# Side-chain changes at a nanobody–lysozyme interface

The target is lysozyme, and the binder is a 118-residue nanobody (VHH).

Target sequence: MFRASLPGVKLTQGEYDLYMDFTYQFGITNWRSSSMRRNLLNGEYLQACNALPAWRKQAGRDCSLPQNWGPKGCKGVWTRQLERQAKCLAEQG

Starting nanobody: QVQLVESGGGLVQAGGSLRLSCAASGFDVLIALMAWFRRAPGKEREFVAAIVADEGETFYTDSVKGRFTISRDHAKNTVSLQMNSLRPEDTAVYYCATWNYERRSLYWGQGTRVTVSA

Folding the sequences together gives this model.
């Protein structure tokens, strides 16, 4: 499903892994509608990396906001997205 | 509001070391993506290293792995790049960068020049 959503797009193994990991966490429907996928289809790999931080919500909460951190919070959703962005940028190198 | 100021660049012989520093204001480096990019003469800006989030996971381009170390200092709100075993091909202007949530883009400092002589 994921690979079929990117016809003609070449990814490094690192790019494949990070976008698959995103898809596992956020779902294939969200992946298919994402600006990451749209940018990749247009050959805009750097712009795809920078689209990742927009996906920062869990259960309606914006996980980039410090008030949503803490023991029952969702800081990990935000930091994981920043990690995916950083990995993505490193693959453009 | 967001401001990044790089320092520590200079001239060094091959095999030498330099430590770059980036002072950040307007946000907390511990909760951000902080990165170093560089632009060699006649080339496009390329990724060098990044450090992310509370845990401080680090990422490096292949050509600097084992030689460069990115770190941060929460008390000073700074990010540093320790560059060891420098080579002439490391000659570039080095830029500190962070993700600008409002502009949905990377924000850049003005850069600091590093020259590595043979």
């Amino acid at each position: 499903m994921f690979r079929a959503s990117l016809p003609g797009v070449k990814l490094t193994q690192g790019e494949y892994d990070l976008y698959m990991d995103f898809t596992y966490q956020f779902g294939i429907t969200n992946w298919r509608s994402s600006s990451m996928r749209r940018n990749l289809l247009n050959g805009e790999y750097l712009q795809a990396c920078n689209a990742l931080p927009a996906w920062r919500k869990q259960a309606g909460r914006d996980c980039s906001l410090p008030q949503n951190w803490g023991p029952k919070g969702c800081k990990g959703v935000w930091t994981r997205q920043l990690e995916r962005q950083a990995k993505c940028l490193a693959e453009q190198g | 509001q967001v401001q990044l100021v790089e320092s520590g660049g200079g001239l060094v012989q091959a095999g030498g070391s330099l430590r770059l520093s980036c002072a950040a204001s307007g946000f907390d480096v511990l909760i951000a993506l902080m990165a170093w990019f560089r632009r060699a003469p006649g080339k496009e800006r390329e990724f060098v290293a990044a450090i992310v989030a509370d845990e401080g996971e680090t990422f490096y381009t292949d050509s600097v792995k084992g030689r460069f170390t990115i770190s941060r200092d929460h008390a000073k709100n700074t990010v540093s790049l320790q560059m060891n075993s420098l080579r002439p091909e490391d000659t570039a202007v080095y830029y500190c960068a962070t993700w600008n949530y409002e502009r949905r883009s990377l924000y850049w400092g003005q850069g600091t020049r590093v020259t590595v002589s043979a």

Numbering runs sequentially along each chain, not by an antibody scheme. All structures and outcomes here come from computational prediction, with no experiment behind them.

The nanobody starts against a largely helical surface. In CDR1, Ile31 rests on target Trp69, and Leu33 on target Gln85 and Ala86, while framework Phe47 covers target Leu89 and Ala90. CDR2 lays Val52, Ala53 and Phe59 along the target's Thr79 to Lys87 stretch. Binder Asp54 forms a salt bridge with target Lys75, and binder Glu57 sits near the like charge of target Glu83. In CDR3, Trp99 lies against target Asn50, Pro53 and Gln85, and Tyr101 hydrogen-bonds to target Arg56.

Each design is compared with the parent sequence, meaning the best one up to that point.

## 1. F59Y

F59Y, in CDR2, is predicted to be neutral. Tyrosine keeps the ring's contacts with target Ala86 and Lys87 but loses the one with Glu83. The added hydroxyl brings no evident benefit, so Phe59 stays.

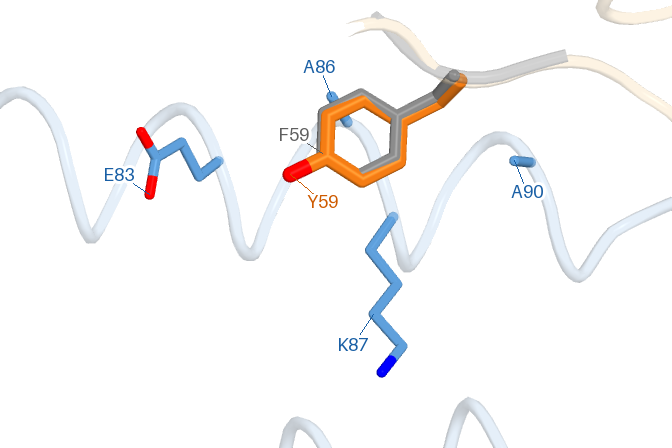
F59Y, with the old side chain in gray, the new one in orange, and target Glu83, Ala86, Lys87 and Ala90 in blue. Each close-up shows one of several predicted models, with close polar atoms joined by dashes; only those that persist from model to model count as bonds in the text.

## 2. R104T

R104T, in CDR3, gives a predicted gain and is carried forward. Arginine has no stable partner here, and threonine only grazes target Asn50. Elsewhere, the backbone of binder Ile31 gains a hydrogen bond to target Trp78, so the benefit may lie in how the whole nanobody settles.

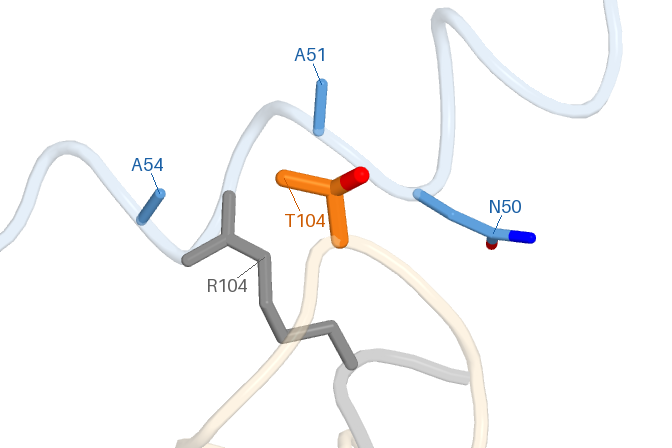
R104T beside target Asn50, Ala51 and Ala54.

## 3. T104S

T104S ranks lower, and the parent sequence keeps threonine. Serine loses the faint contact with target Asn50, and the bond from binder Ile31 to target Trp78 disappears too. Threonine's branched side chain may help shape the loop in this setting.

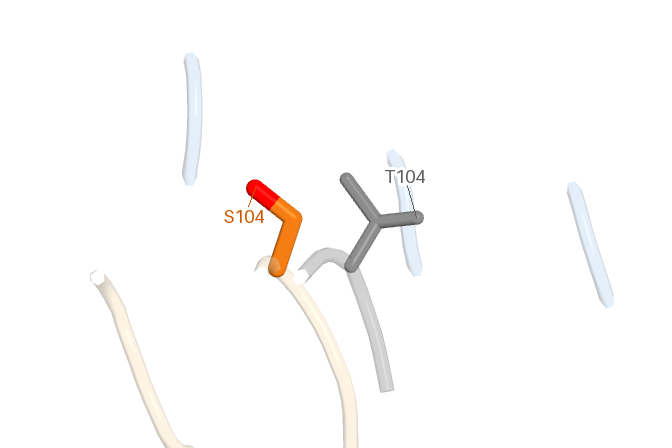
T104S, with the old binder laid onto the new pose and no target residue close enough to draw.

## 4. D54S

The CDR2 change D54S is predicted to be tolerated, without improving on the parent sequence. Aspartate's packing and salt bridge with target Lys75 give way to a glancing touch. That ion pair may contribute little overall, as often happens when water competes for both charges.

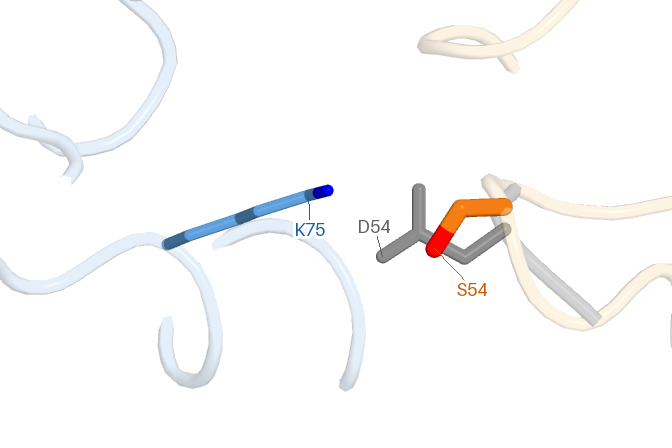
D54S beside target Lys75.

## 5. W99Q

W99Q, in CDR3, is predicted to be beneficial and joins the parent sequence. Tryptophan hydrogen-bonds to the backbone of target Asn50 and lies against Pro53, Trp78 and Gln85. Glutamine instead meets target Trp78 and Leu82, while binder Thr104 gains contact with target Gln47. A slimmer, flexible side chain may fit better between these helical segments, even at the cost of a hydrogen bond.

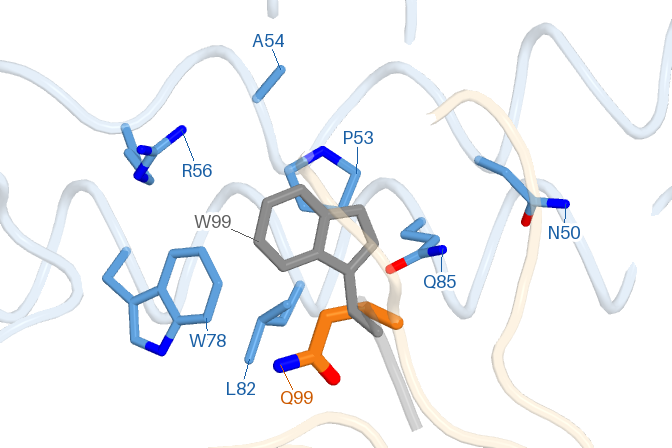
W99Q among target Asn50, Pro53, Trp78, Leu82 and Gln85.

## 6. Q99L

Q99L brings a large predicted loss, so Gln99 stays. Leucine touches target Pro53 in place of Trp78 and Leu82, and binder Thr104 loses target Gln47. Being smaller than tryptophan is evidently not enough; glutamine's unbranched stem or polar tip probably matters as well.

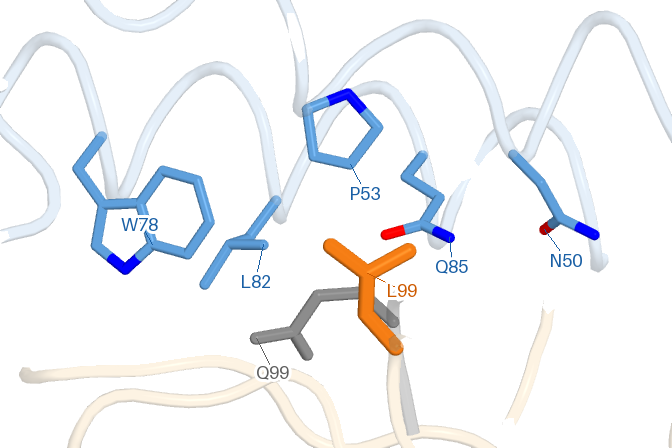
Q99L with target Pro53, Trp78, Leu82 and Gln85.

## 7. D54Q

D54Q ranks level with the parent sequence and is not kept. A hydrogen bond replaces the salt bridge to target Lys75. Binder Ala53 and Gln99 gain contacts with target Thr79 and Gln85, respectively, while binder Tyr101 and Thr104 lose some packing. The charge at position 54 again looks dispensable.

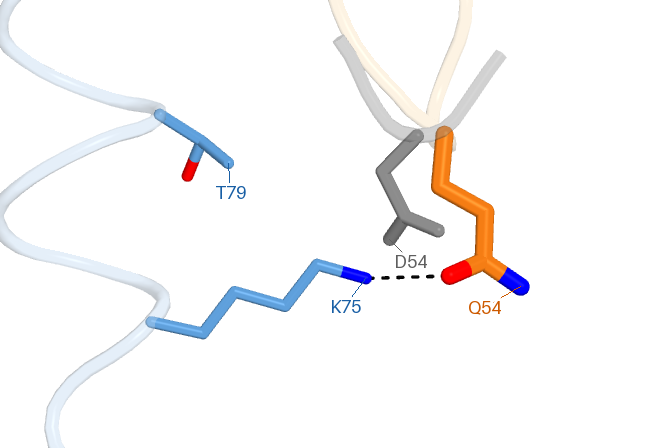
D54Q near target Lys75 and Thr79.

## 8. L106F

L106F, in CDR3, is predicted to be neutral, leaving leucine in place. Phenylalanine preserves the contact with target Asn50 and also reaches Leu89. Binder Gln99 gains a hydrogen bond to target Gln85 and binder Tyr101 meets target Leu82, but binder Thr104 loses target Gln47. There seems to be room for a larger hydrophobic group, though no reward for it.

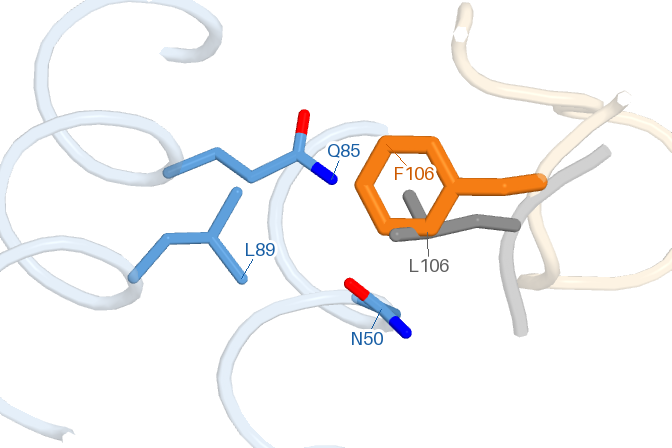
L106F beside target Asn50, Gln85 and Leu89.

## 9. Y101V

Y101V ranks higher and is carried forward. This CDR3 valine keeps tyrosine's contacts with target Pro53, Arg56 and Trp78 and adds Ala54, although binder Thr104 parts from target Gln47. A compact hydrophobic group plausibly nests into this largely nonpolar patch better than a long phenolic side chain.

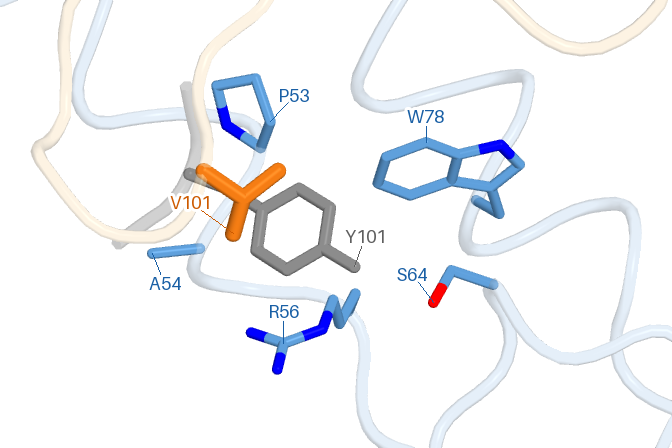
Y101V among target Pro53, Ala54, Arg56 and Trp78.

## 10. D54E

D54E produces no clear predicted gain or loss, and aspartate stays. The longer glutamate retains the salt bridge to target Lys75 without packing against it, and binder Val101 loses target Ala54. Neither shift appears to matter much.

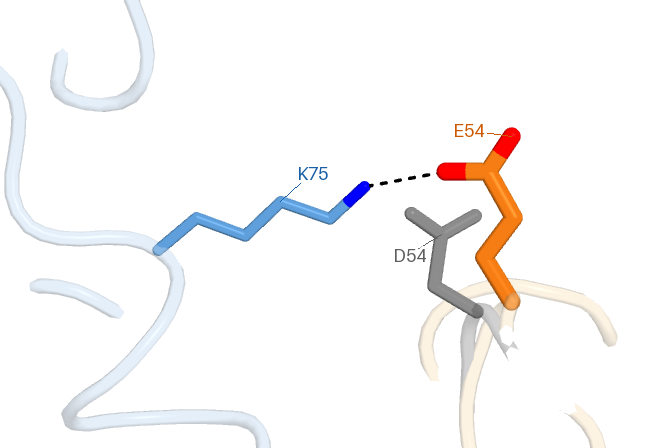
D54E beside target Lys75.

## 11. A50H

A50H, in CDR2, is predicted to be severely damaging and is dropped. The binder's alanine only brushes target Ala86, and with histidine the complex cannot be placed reliably. The ring may crowd the target helix, though there are no dependable new contacts to confirm this.

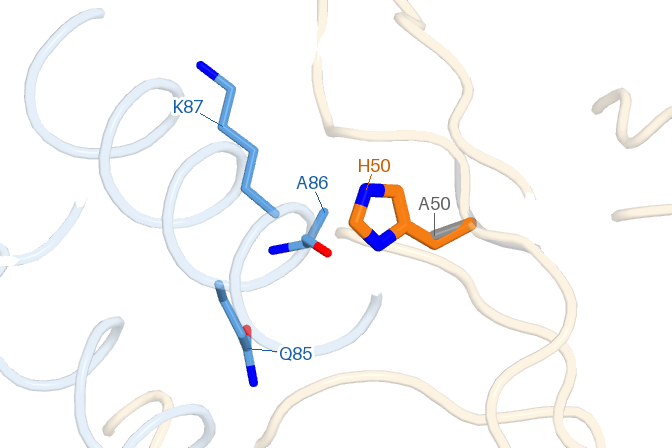
A50H laid onto the earlier design's pose, near target Gln85, Ala86 and Lys87.

## 12. L106Q

With L106Q the design ranks far lower, so leucine remains. Its packing against target Asn50 becomes marginal contact with Asn50, Gln85 and Leu89. Binder Leu33 and Phe37 both lose target Leu89, and binder Gln99 shifts from target Trp78 to Pro53. A polar amide here seems to unsettle the surrounding hydrophobic packing.

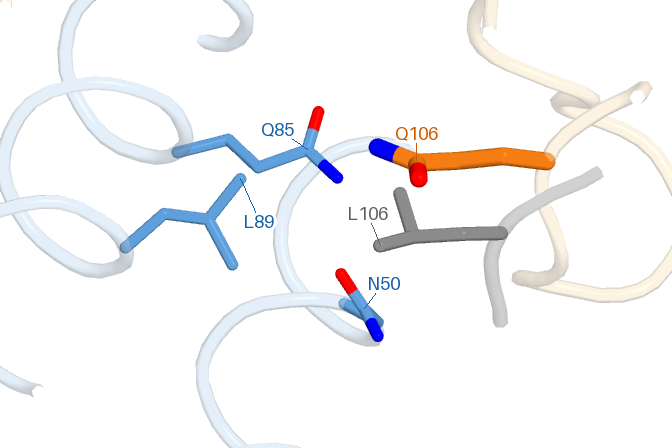
L106Q with target Asn50, Gln85 and Leu89.

## 13. T104R

T104R is predicted to be advantageous, returning the starting residue to the parent sequence. Arginine keeps threonine's current contact with target Ala51 and adds a hydrogen bond to target Ser35. The same arginine lacks a stable partner in the starting design. W99Q+Y101V presumably repositions CDR3 so that it can reach, but neither change can be credited alone.

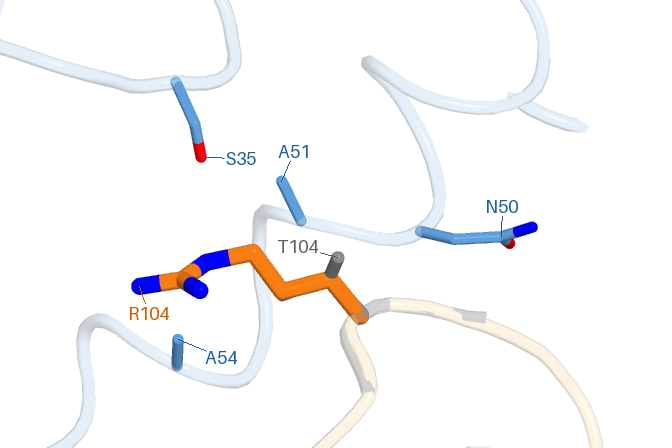
T104R near target Ser35, Asn50, Ala51 and Ala54.

## 14. D54E

On this parent sequence, D54E is again predicted to be neutral and is not adopted. Either acid forms the salt bridge with target Lys75, whose flexible side chain can probably accommodate the difference in length.

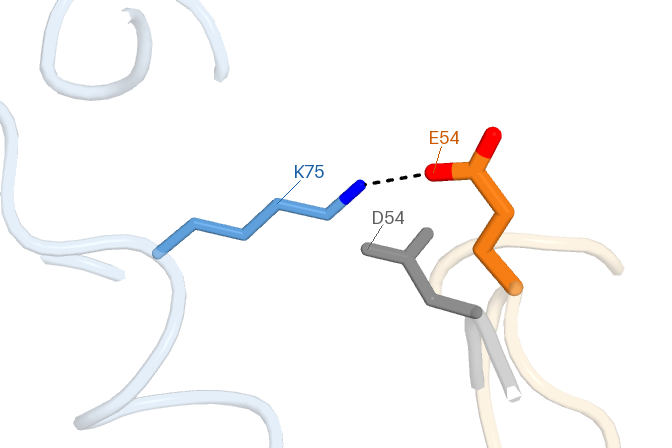
D54E and target Lys75.

## 15. L106D

L106D is predicted to be strongly deleterious and is set aside. Leucine lies against target Asn50, whereas the aspartate variant has no reliable binding pose. Taken with phenylalanine and glutamine, this suggests that the position needs hydrophobic bulk; a carboxylate would be costly to shield from water.

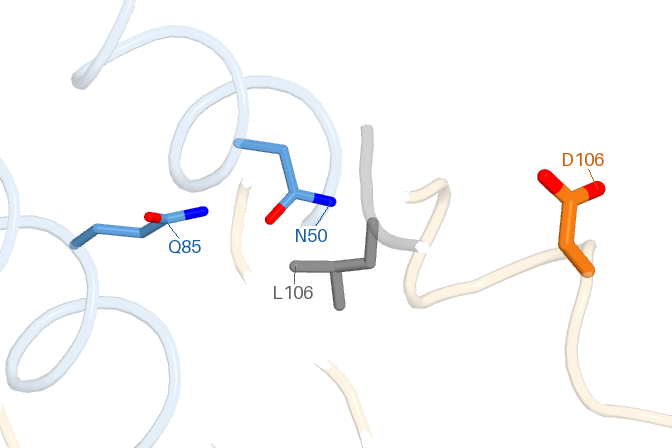
L106D laid onto the earlier design's pose, beside target Asn50 and Gln85.

## 16. V101Q

A large predicted loss follows V101Q, and valine is retained. Its packing against target Pro53, Ala54, Arg56 and Trp78 gives way to faint contacts with Arg56, Ser64, Pro66 and Trp78. Glutamine probably lacks the nonpolar surface that both valine and tyrosine offer this patch.

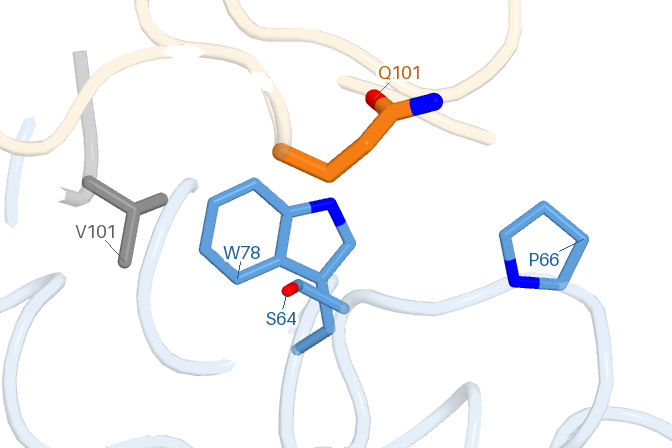
V101Q, with the old binder laid onto the new pose, near target Ser64, Pro66 and Trp78.

## 17. L33T

The CDR1 change L33T ranks far lower and is not kept. Leucine spans target Leu82, Gln85, Ala86 and Leu89, along one face of a helix. With threonine no trustworthy arrangement emerges, plausibly because a shorter, more polar side chain cannot cover that face.

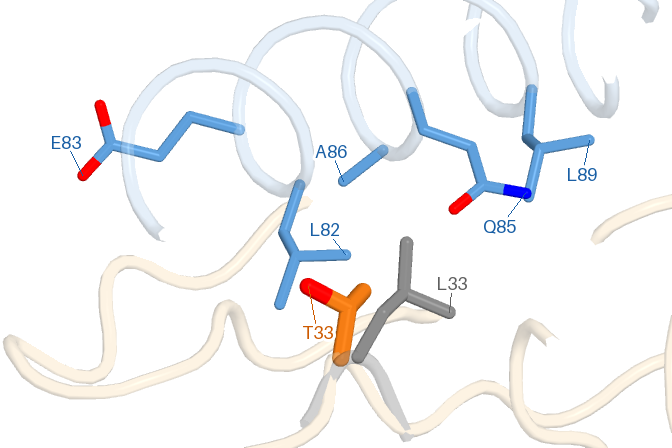
L33T laid onto the earlier design's pose, with target Leu82, Gln85, Ala86 and Leu89.

## 18. I31D

I31D, in CDR1, is predicted to be tolerated, and the parent sequence is unchanged. Aspartate keeps the contact with target Trp69 and the backbone hydrogen bond to Trp78, and adds a salt bridge to Lys75. Binder Leu33 meanwhile loses target Leu89. These effects may cancel, or the new ion pair may simply be worth little.

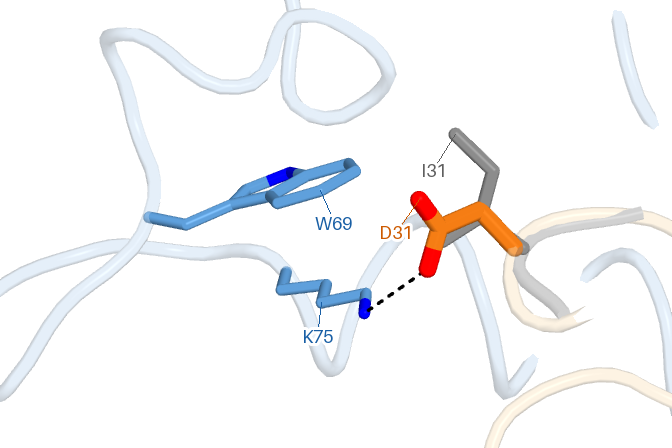
I31D beside target Trp69 and Lys75.

## The best design and what the target favors

The best design is design 13, which ranks far higher than the start. Its net changes are W99Q+Y101V, since position 104 returns to arginine.

Final nanobody: QVQLVESGGGLVQAGGSLRLSCAASGFDVLIALMAWFRRAPGKEREFVAAIVADEGETFYTDSVKGRFTISRDHAKNTVSLQMNSLRPEDTAVYYCATQNVERRSLYWGQGTRVTVSA

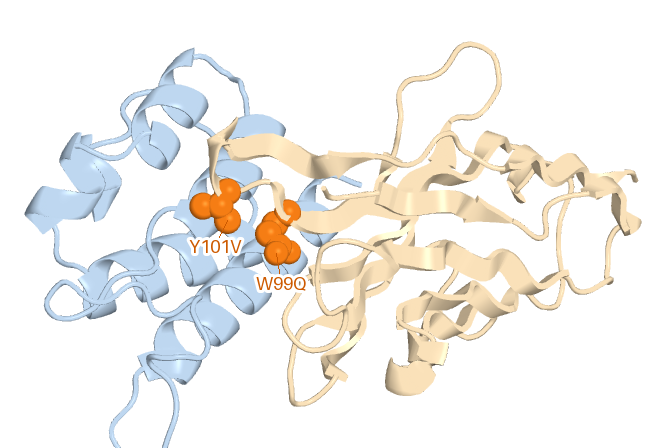
The whole final complex, with the target in pale blue, the binder in pale orange and side chains that differ from the start as orange spheres.

The predictions favor hydrophobic cover over the target's Leu82 to Ala90 helical stretch, supplied by binder Leu33, Phe37, Phe47, Val52 and Phe59. Leu33 looks especially important, and position 59 also accepts tyrosine; the others are implicated by their contacts alone.

In CDR3, the predictions prefer glutamine at 99 against target Trp78 and Leu82, compact valine at 101 on the patch around target Pro53, and leucine or phenylalanine at 106 beside target Asn50. Position 104 depends on its neighbors: threonine ranks higher in the starting loop, and arginine once Gln99 and Val101 are present.

Charge pairing with target Lys75 offers little predicted return, whether from binder position 31 or 54. The changes to avoid, by these predictions, are a bulky ring at binder position 50, a short polar residue at 33, leucine at 99, glutamine at 101, and a polar or acidic side chain at 106.